Editing a minibinder against a DUF968 domain-containing protein

The target is a DUF968 domain-containing protein from Oceanospirillales.

Target sequence: MAAKQKAFRSPKYLKWVKSLPCCMCGGNADDAHHIVGIGHLGGMGTKAPDSYTMPLCRQHHQEIHQQSELWTDQWEWVARTQARAISEGVEV

Starting binder sequence: SEEEILKIIEKLAKKAEKGEDEKEFIKAMVYFNNFFVEAAKNGASEKVIKKFFRELKKVLKKWEKKQ

The predicted pose of the binder on its target:
Amino acid sequence: MAAKQKAFRSPKYLKWVKSLPCCMCGGNADDAHHIVGIGHLGGMGTKAPDSYTMPLCRQHHQEIHQQSELWTDQWEWVARTQARAISEGVEV
Amino acid sequence: SEEEILKIIEKLAKKAEKGEDEKEFIKAMVYFNNFFVEAAKNGASEKVIKKFFRELKKVLKKWEKKQ
Repeated sequence: MAAKQKAFRSPKYLKWVKSLPCCMCGGNADDAHHIVGIGHLGGMGTKAPDSYTMPLCRQHHQEIHQQSELWTDQWEWVARTQARAISEGVEV
Repeated sequence: SEEEILKIIEKLAKKAEKGEDEKEFIKAMVYFNNFFVEAAKNGASEKVIKKFFRELKKVLKKWEKKQ
């Protein structure tokens, strides 16, 4: 059984992610950005789970959609966000 | 462990070189992500973590190129 077949949906988690610094500049985040290019992770076939998000300001959120070379950086940012959540006791 | 992380990177590198289809490659990436979170929880050093993501980025770019 695949470990990620059920979709994690948590507005509380997304609110926490938005409180973190932007992954690209360290400024205030505006969005909890769902990793792009992997909609299959959501179990619904269209959207990544809320656990696969990262904090981004509006500028860098737009930039990541425009520059495909940043696709690989998303995996690191998601992983580090999840690790921080665990260290702070945030359910994810 | 660091040894297990390196084995997972090697497995991902082989899949990337083969041009593994997206669904199967993403499953491997999810398995890897879970392993990384466990390693970070158990106190892996920032030096090990940075090295790990540097190698992972190389693998991801190779796979993307093969698509």

Every structure and binding effect described here is a computational prediction, not a measurement.

Round 1. M29R+F36L changes the binder's helix 2, where M29 rests against target W75 and F36 against target A79. The pair is predicted to strongly disfavor complex formation. No reliable bound structure emerges. A charge against tryptophan and a smaller side chain over alanine could both spoil nonpolar packing.

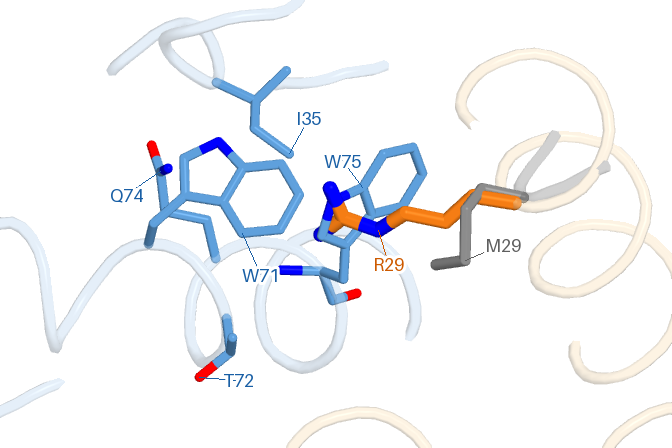
M29R overlaid on the earlier pose, with the old side chain gray, the new one orange, and target residues including W71 and W75 blue. These views use one predicted model apiece and draw its polar contacts as dashes; only those that persist from model to model count as bonds in the text.

Round 2. M29K+K41L+F53H alters the contacts of M29 with target W75, K41 in helix 2 with target I86, and F53 in helix 3 with target E76 and A79. With these edits, the complex is expected to be far less stable. Its geometry is uncertain, but I suspect the added polarity at 29 and 53.

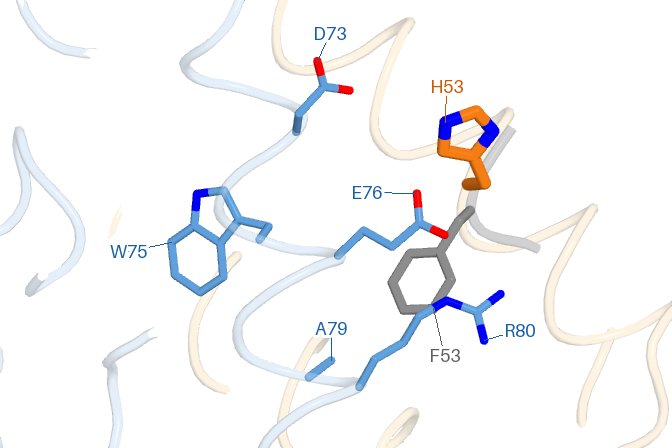
F53H overlaid on the earlier pose, near target E76, A79 and R80.

Round 3. E22Q+E46R+E64F replaces three glutamates. E22 in helix 2 grazes target G37 and H40; in helix 3, E46 forms a salt bridge with target R80 and E64 brushes target S68 and T72. I'd call this a predicted loser for binding. The binder cannot be placed reliably, though arginine at 46 would plausibly repel target R80.

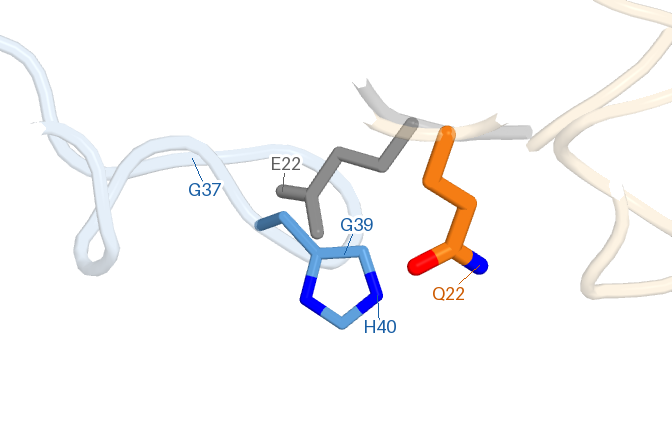
E22Q with target G37, G39 and H40.

Round 4. F36D+K41E+K61A changes the residues lying against target A79 and I86, plus K61 in helix 3, which hydrogen-bonds to the backbone of target E69. Predicted affinity is severely compromised. There is no dependable pose to inspect, but burying aspartate against alanine would cost it water without supplying a partner.

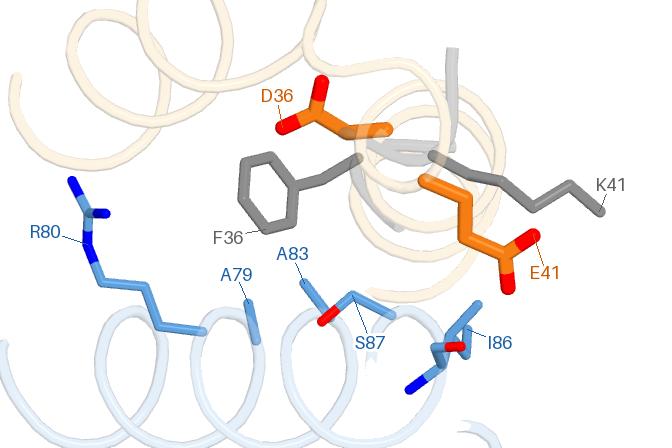
F36D+K41E overlaid on the earlier pose, near target A79, A83 and I86.

Round 5. M29D+V30N+F53N revisits 29 and 53 and adds V30, which meets target K4 and L41 from helix 2. The model suggests that this leaves affinity far lower than before. It settles on no clear arrangement, probably because short polar groups cover target W75, L41 and A79 poorly.

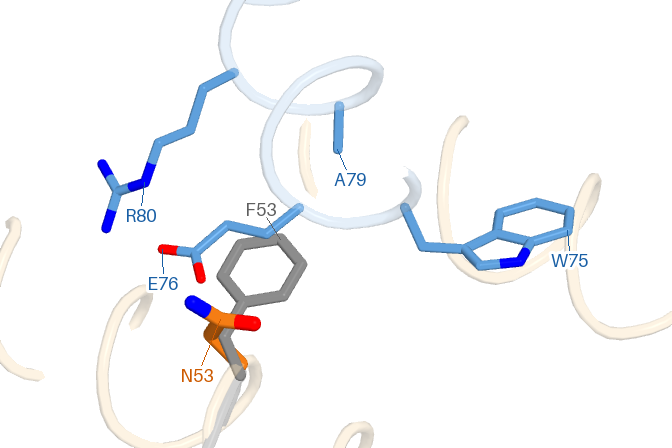
F53N overlaid on the earlier pose, near target E76, A79 and R80.

Round 6. I49D+F53T edits neighboring turns of helix 3, where I49 skims target R80 and F53 lies on target E76 and A79. Predicted binding of this mutant is diminished. Its contacts are unresolved; any attraction between D49 and target R80 apparently fails to repay the lost hydrophobic surface.

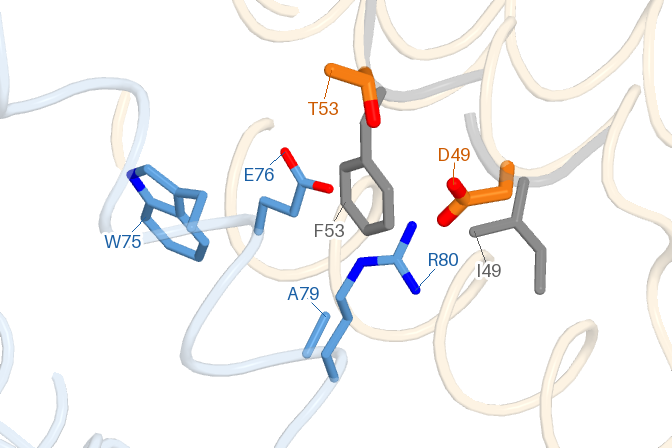
I49D+F53T overlaid on the earlier pose, near target E76, A79 and R80.

Round 7. M29I+F36E+V37T changes helix 2 residues touching target W75, A79 and I86, respectively. By prediction, this strongly disfavors complex formation. No trustworthy pose results. Charge at 36 is one suspect, and isoleucine and threonine, both branched near the backbone, may also fit this helix less well.

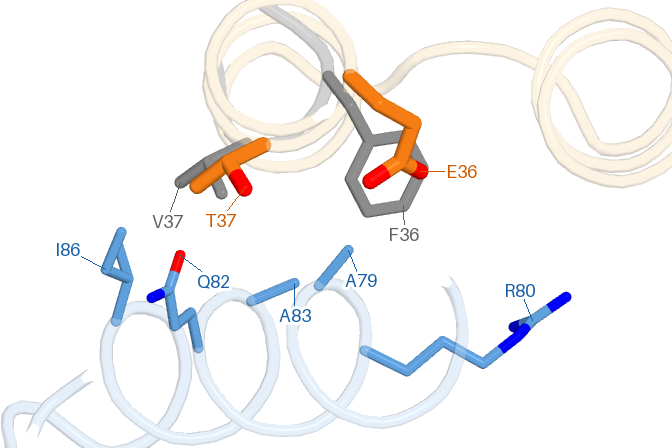
F36E+V37T overlaid on the earlier pose, near target A79, Q82 and I86.

Round 8. K61N+E64F alters the end of helix 3, with its hydrogen bond to target E69 and light contact with target S68 and T72. Assuming the binder acquires both, the modelled complex is about as stable as before. N61 just reaches target T72, F64 settles against target G37, I38 and T72, and binder N33 stops packing against target Y52. Gains and losses may cancel, and E64F looks an unlikely sole culprit in round 3. The starting sequence remains the best design so far.

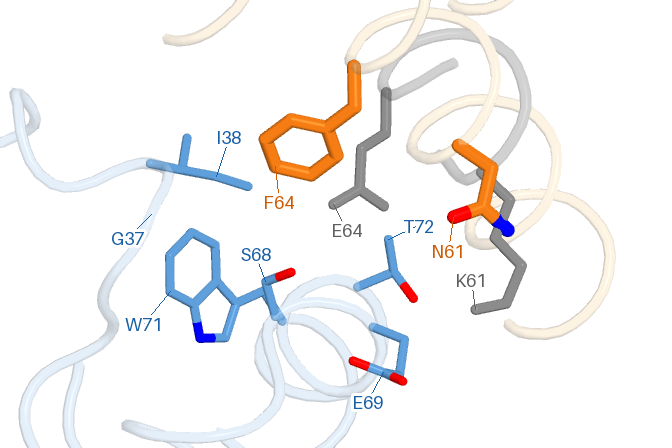
K61N+E64F with target G37, I38, E69 and T72.

Round 9. N33G+F53Q+K61A combines changes at 53 and 61 with one at N33 in helix 2, which lies against target Y52 and hydrogen-bonds to it and to target Q82. Computed affinity is badly compromised. The placement is uncertain. Glycine cannot make those side-chain bonds and tends to loosen helices, though polar Q53 may share the blame.

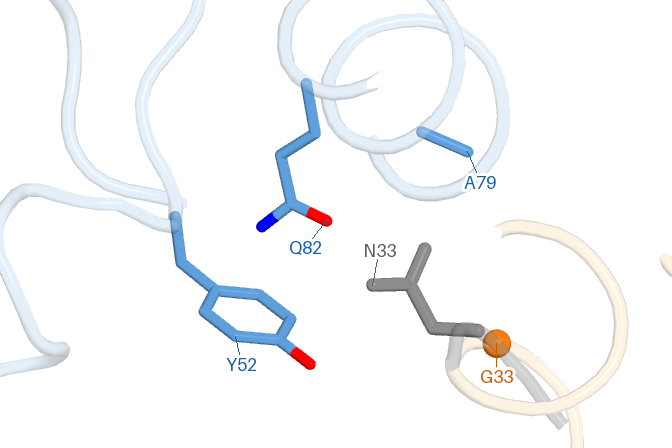
N33G overlaid on the earlier pose, near target Y52, A79 and Q82.

Round 10. N34Y+F53D+K61G changes N34 in helix 2, which grazes target A3 and K4, along with the F53 packing and K61 hydrogen bond. The model puts affinity far lower than before. It offers no convincing complex, but aspartate beside target E76 could be repelled, and glycine could weaken helix 3.

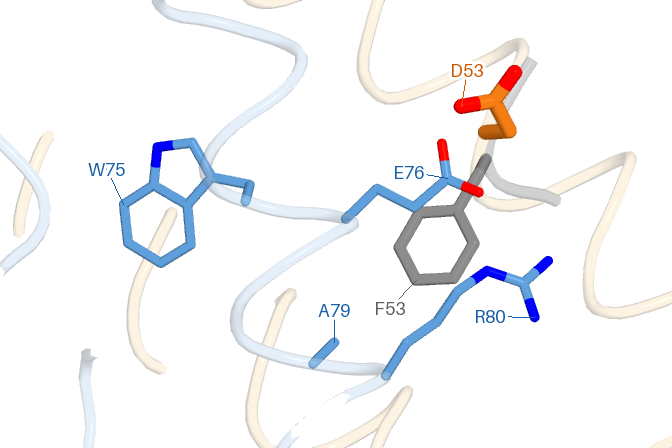
F53D overlaid on the earlier pose, near target E76, A79 and R80.

Round 11. V37A+K41N shortens the helix 2 side chains that lean on target I86. This mutant's predicted binding is greatly diminished. Although no firm pose emerges, both edits concern the same spot, suggesting that covering target I86 matters. Lysine's long hydrocarbon stem can do that in a way asparagine cannot.

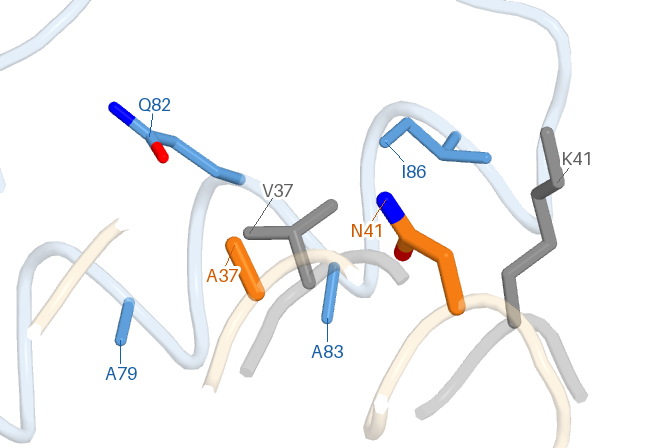
V37A+K41N overlaid on the earlier pose, near target Q82, A83 and I86.

Round 12. V30L+N33F+L60F enlarges V30 by target K4 and L41, N33 by target Y52 and Q82, and L60, which meets target W71, T72 and W75 from helix 3. I'd call it a heavy loser for predicted binding. The new contacts cannot be trusted; crowding and the loss of N33's hydrogen bonds are both reasonable explanations.

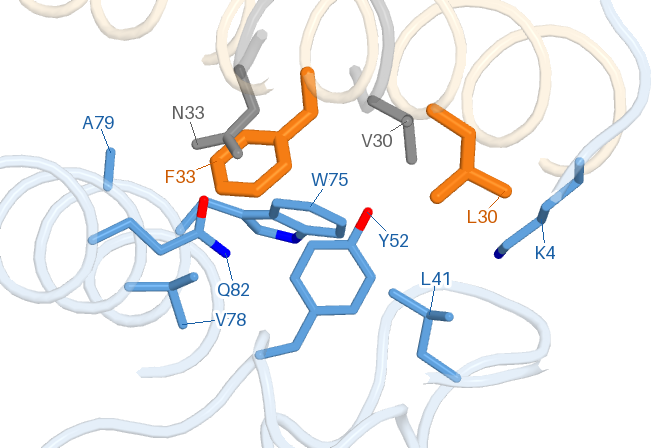
V30L+N33F with target L41, Y52, W75 and Q82.

Round 13. K57R+E64K changes helix 3, where K57 forms a salt bridge with target D73 and E64 brushes target S68 and T72. The pair is predicted to strongly favor complex formation, and it gives the best design so far. The binder shifts. R57 lies along target E76 and forms a salt bridge with it, despite nearby target R80. K64 takes over target D73 and also meets target E69, hydrogen-bonding to its backbone. Elsewhere, binder K27 gains packing on target L41, A40 on target I86, and K41 bonds to the backbone of target V92. The binder loses N33's bond to target Y52, V37's contact with target I86 and E46's salt bridge. A better charge match to this acidic stretch is the likely reason, though neither edit is tested alone.

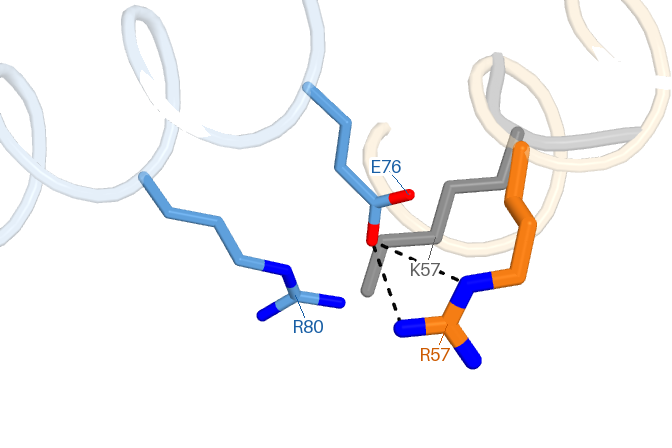
K57R with target E76 and R80, the old binder overlaid on the new pose.

Round 14. With K57R+E64K carried forward, E22Y+F36I+R57A changes E22 at the edge of target G37, F36 on target A79 and A83, and R57 on target E76. Given these edits, the complex is expected to be much less stable. The pose moves, I36 and A57 have no lasting contacts, and Y22 only skims the target's G37 to H40 loop. Binder K27, F52 and F53 also lose packing. Removing both a ring and a salt bridge probably loosens both helices' hold.

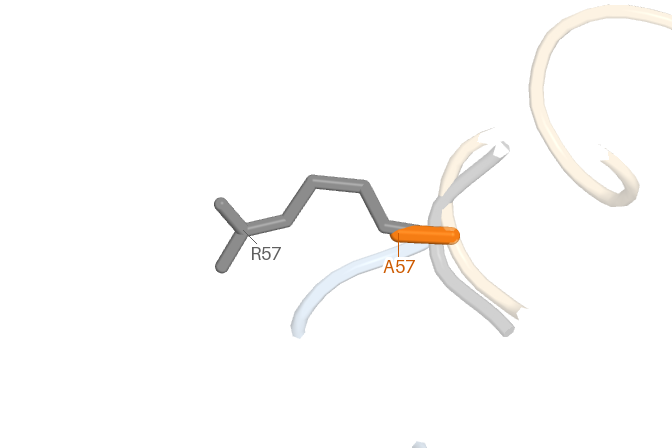
R57A, the old binder overlaid on the new pose, with no target residue close enough to draw.

Round 15. K27L+N34V+F53V replaces K27, which rests on target L41 from helix 2, N34, lightly touching target Y52, and F53, now on target A79, R80 and A83. I'd call this roughly neutral for predicted binding, and it is not kept. L27 only brushes target L41, V34 has no steady partner, V53 grazes target E76 and R80, and binder F52 leaves target A79. The thinner contacts do not explain the tolerance, but being nonpolar may matter more at 53 than being aromatic.

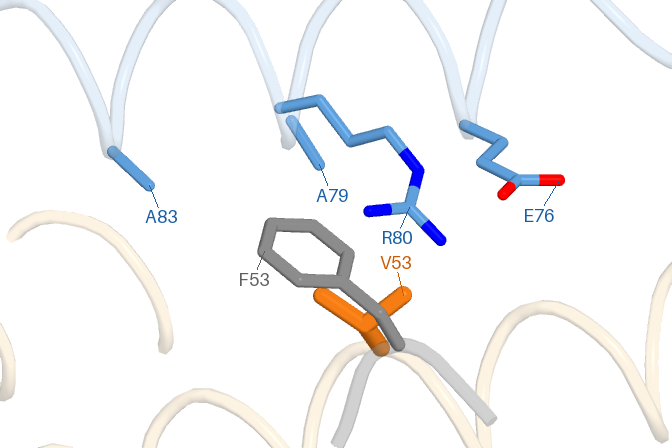
F53V with target E76, A79, R80 and A83.

Round 16. F53E+K64H changes that same phenylalanine and the lysine engaging target E69 and D73. Modelled affinity is severely compromised. E53 holds no contact, H64 merely skims target E69 and T72, and binder K27 leaves target L41. Lost packing and charge pairing seem to outweigh new hydrogen bonds from binder N33 and N34 to target Y52.

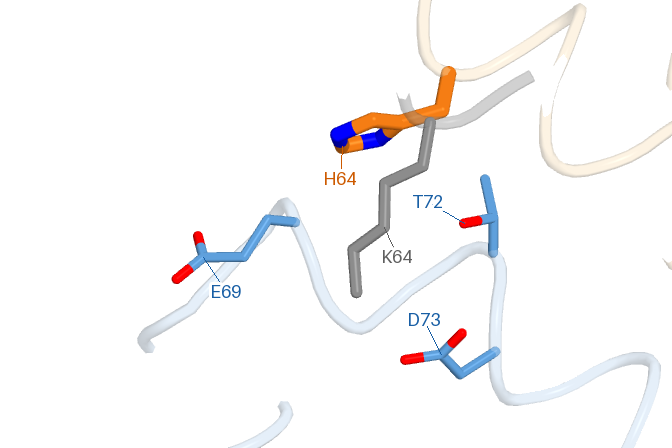
K64H with target E69, T72 and D73.

Round 17. I8V+G19A+K23E changes I8 in helix 1 and G19 in a loop, neither in steady contact with the target, and K23 in helix 2, which grazes target L41. The model suggests that affinity is higher than before, making this the best design so far. None of the new side chains holds a target contact. However, binder N33, N34 and the V30 backbone gain hydrogen bonds to target Y52, while K27 leaves target L41. The benefit may be indirect, through how helix 2 sits, and cannot be assigned to one edit.

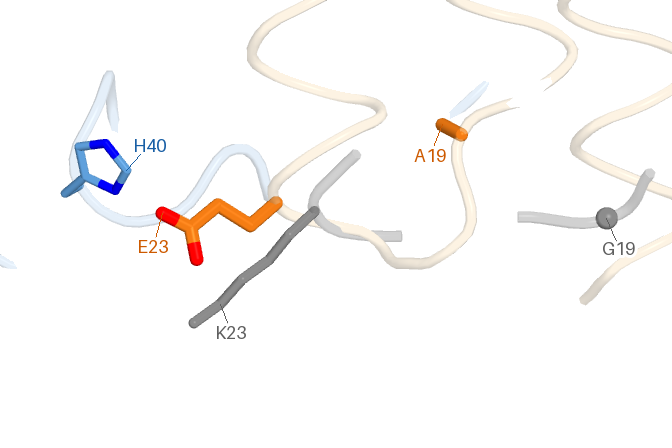
G19A+K23E with target H40.

Round 18. On that new background, N33Y+K41I+F53Y replaces N33, bonded to target Y52 and Q82, K41, against target I86 and V92, and F53, spanning target E76, A79, R80 and A83. Predicted binding of the mutant is sharply diminished. No reliable pose remains. As in round 12, a ring at 33 may be too bulky, though the other edits could contribute.

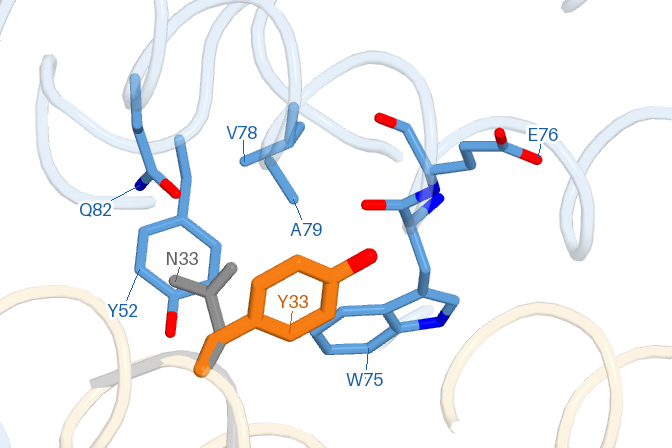
N33Y overlaid on the earlier pose, near target Y52, W75 and Q82.

Round 19. I26T+V30I changes helix 2, where I26 covers target I38 and L41, and V30 touches target L41 and W75 while its backbone bonds to target Y52. The prediction leaves complex formation about unaffected, so the edits are not kept. T26 retains its partners, I30 keeps only target W75, and binder K41 loses its packing against target V92. Similar branched shapes probably preserve enough of the fit.

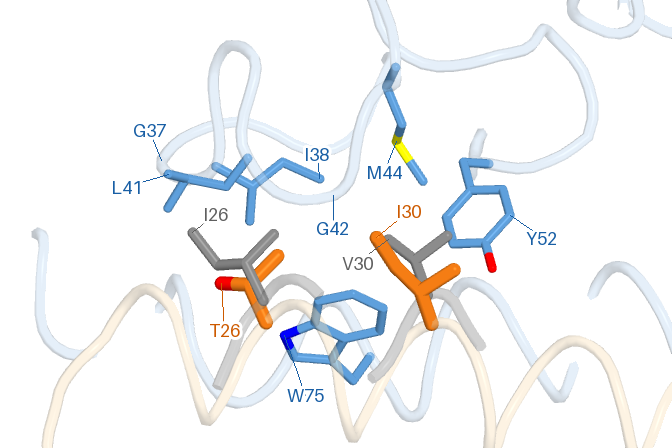
I26T+V30I with target I38, L41, Y52 and W75.

The best design overall comes from round 17. It carries I8V+G19A+K23E+K57R+E64K, has a confidently modelled interface, and is predicted to bind far better than the start.

Final binder sequence: SEEEILKVIEKLAKKAEKAEDEEEFIKAMVYFNNFFVEAAKNGASEKVIKKFFRELRKVLKKWKKKQ

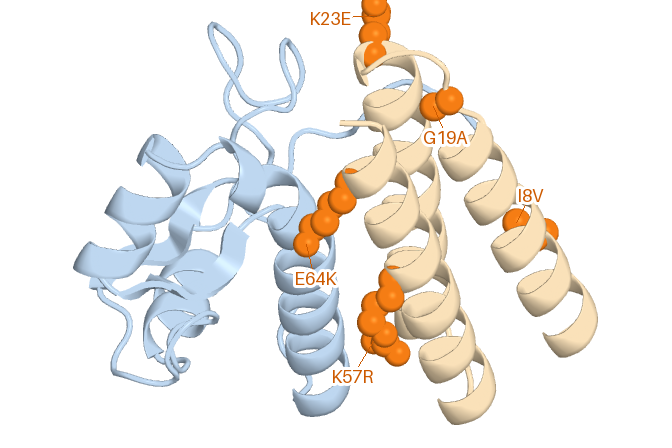
The final complex, with the target pale blue, the binder pale orange, and side chains that differ from the start as orange spheres.

The predictions favor a binder whose helices 2 and 3 present a largely nonpolar face. Binder M29, V30 and L60 cover target W75, F36, F52 and F53 cover the target's A79 and A83 patch, and I26 meets target I38 and L41. Alongside, binder V37 rests on target Q82, and A40 and the long K41 side chain cover target I86. Within that face, a compact hydrogen-bonding asparagine at 33 suits target Y52 and Q82. Long positive side chains at 57 and 64, paired with target E76 and D73, together bring the largest predicted gain.

The predictions argue against charge at binder positions 29 or 36, polar residues at 53, glycine or rings at 33, and shortening 37 and 41 together. They leave some room at 26, 27, 34 and 61, and for isoleucine at 30 or valine at 53. Every round combines edits, so these preferences at single positions remain inferences.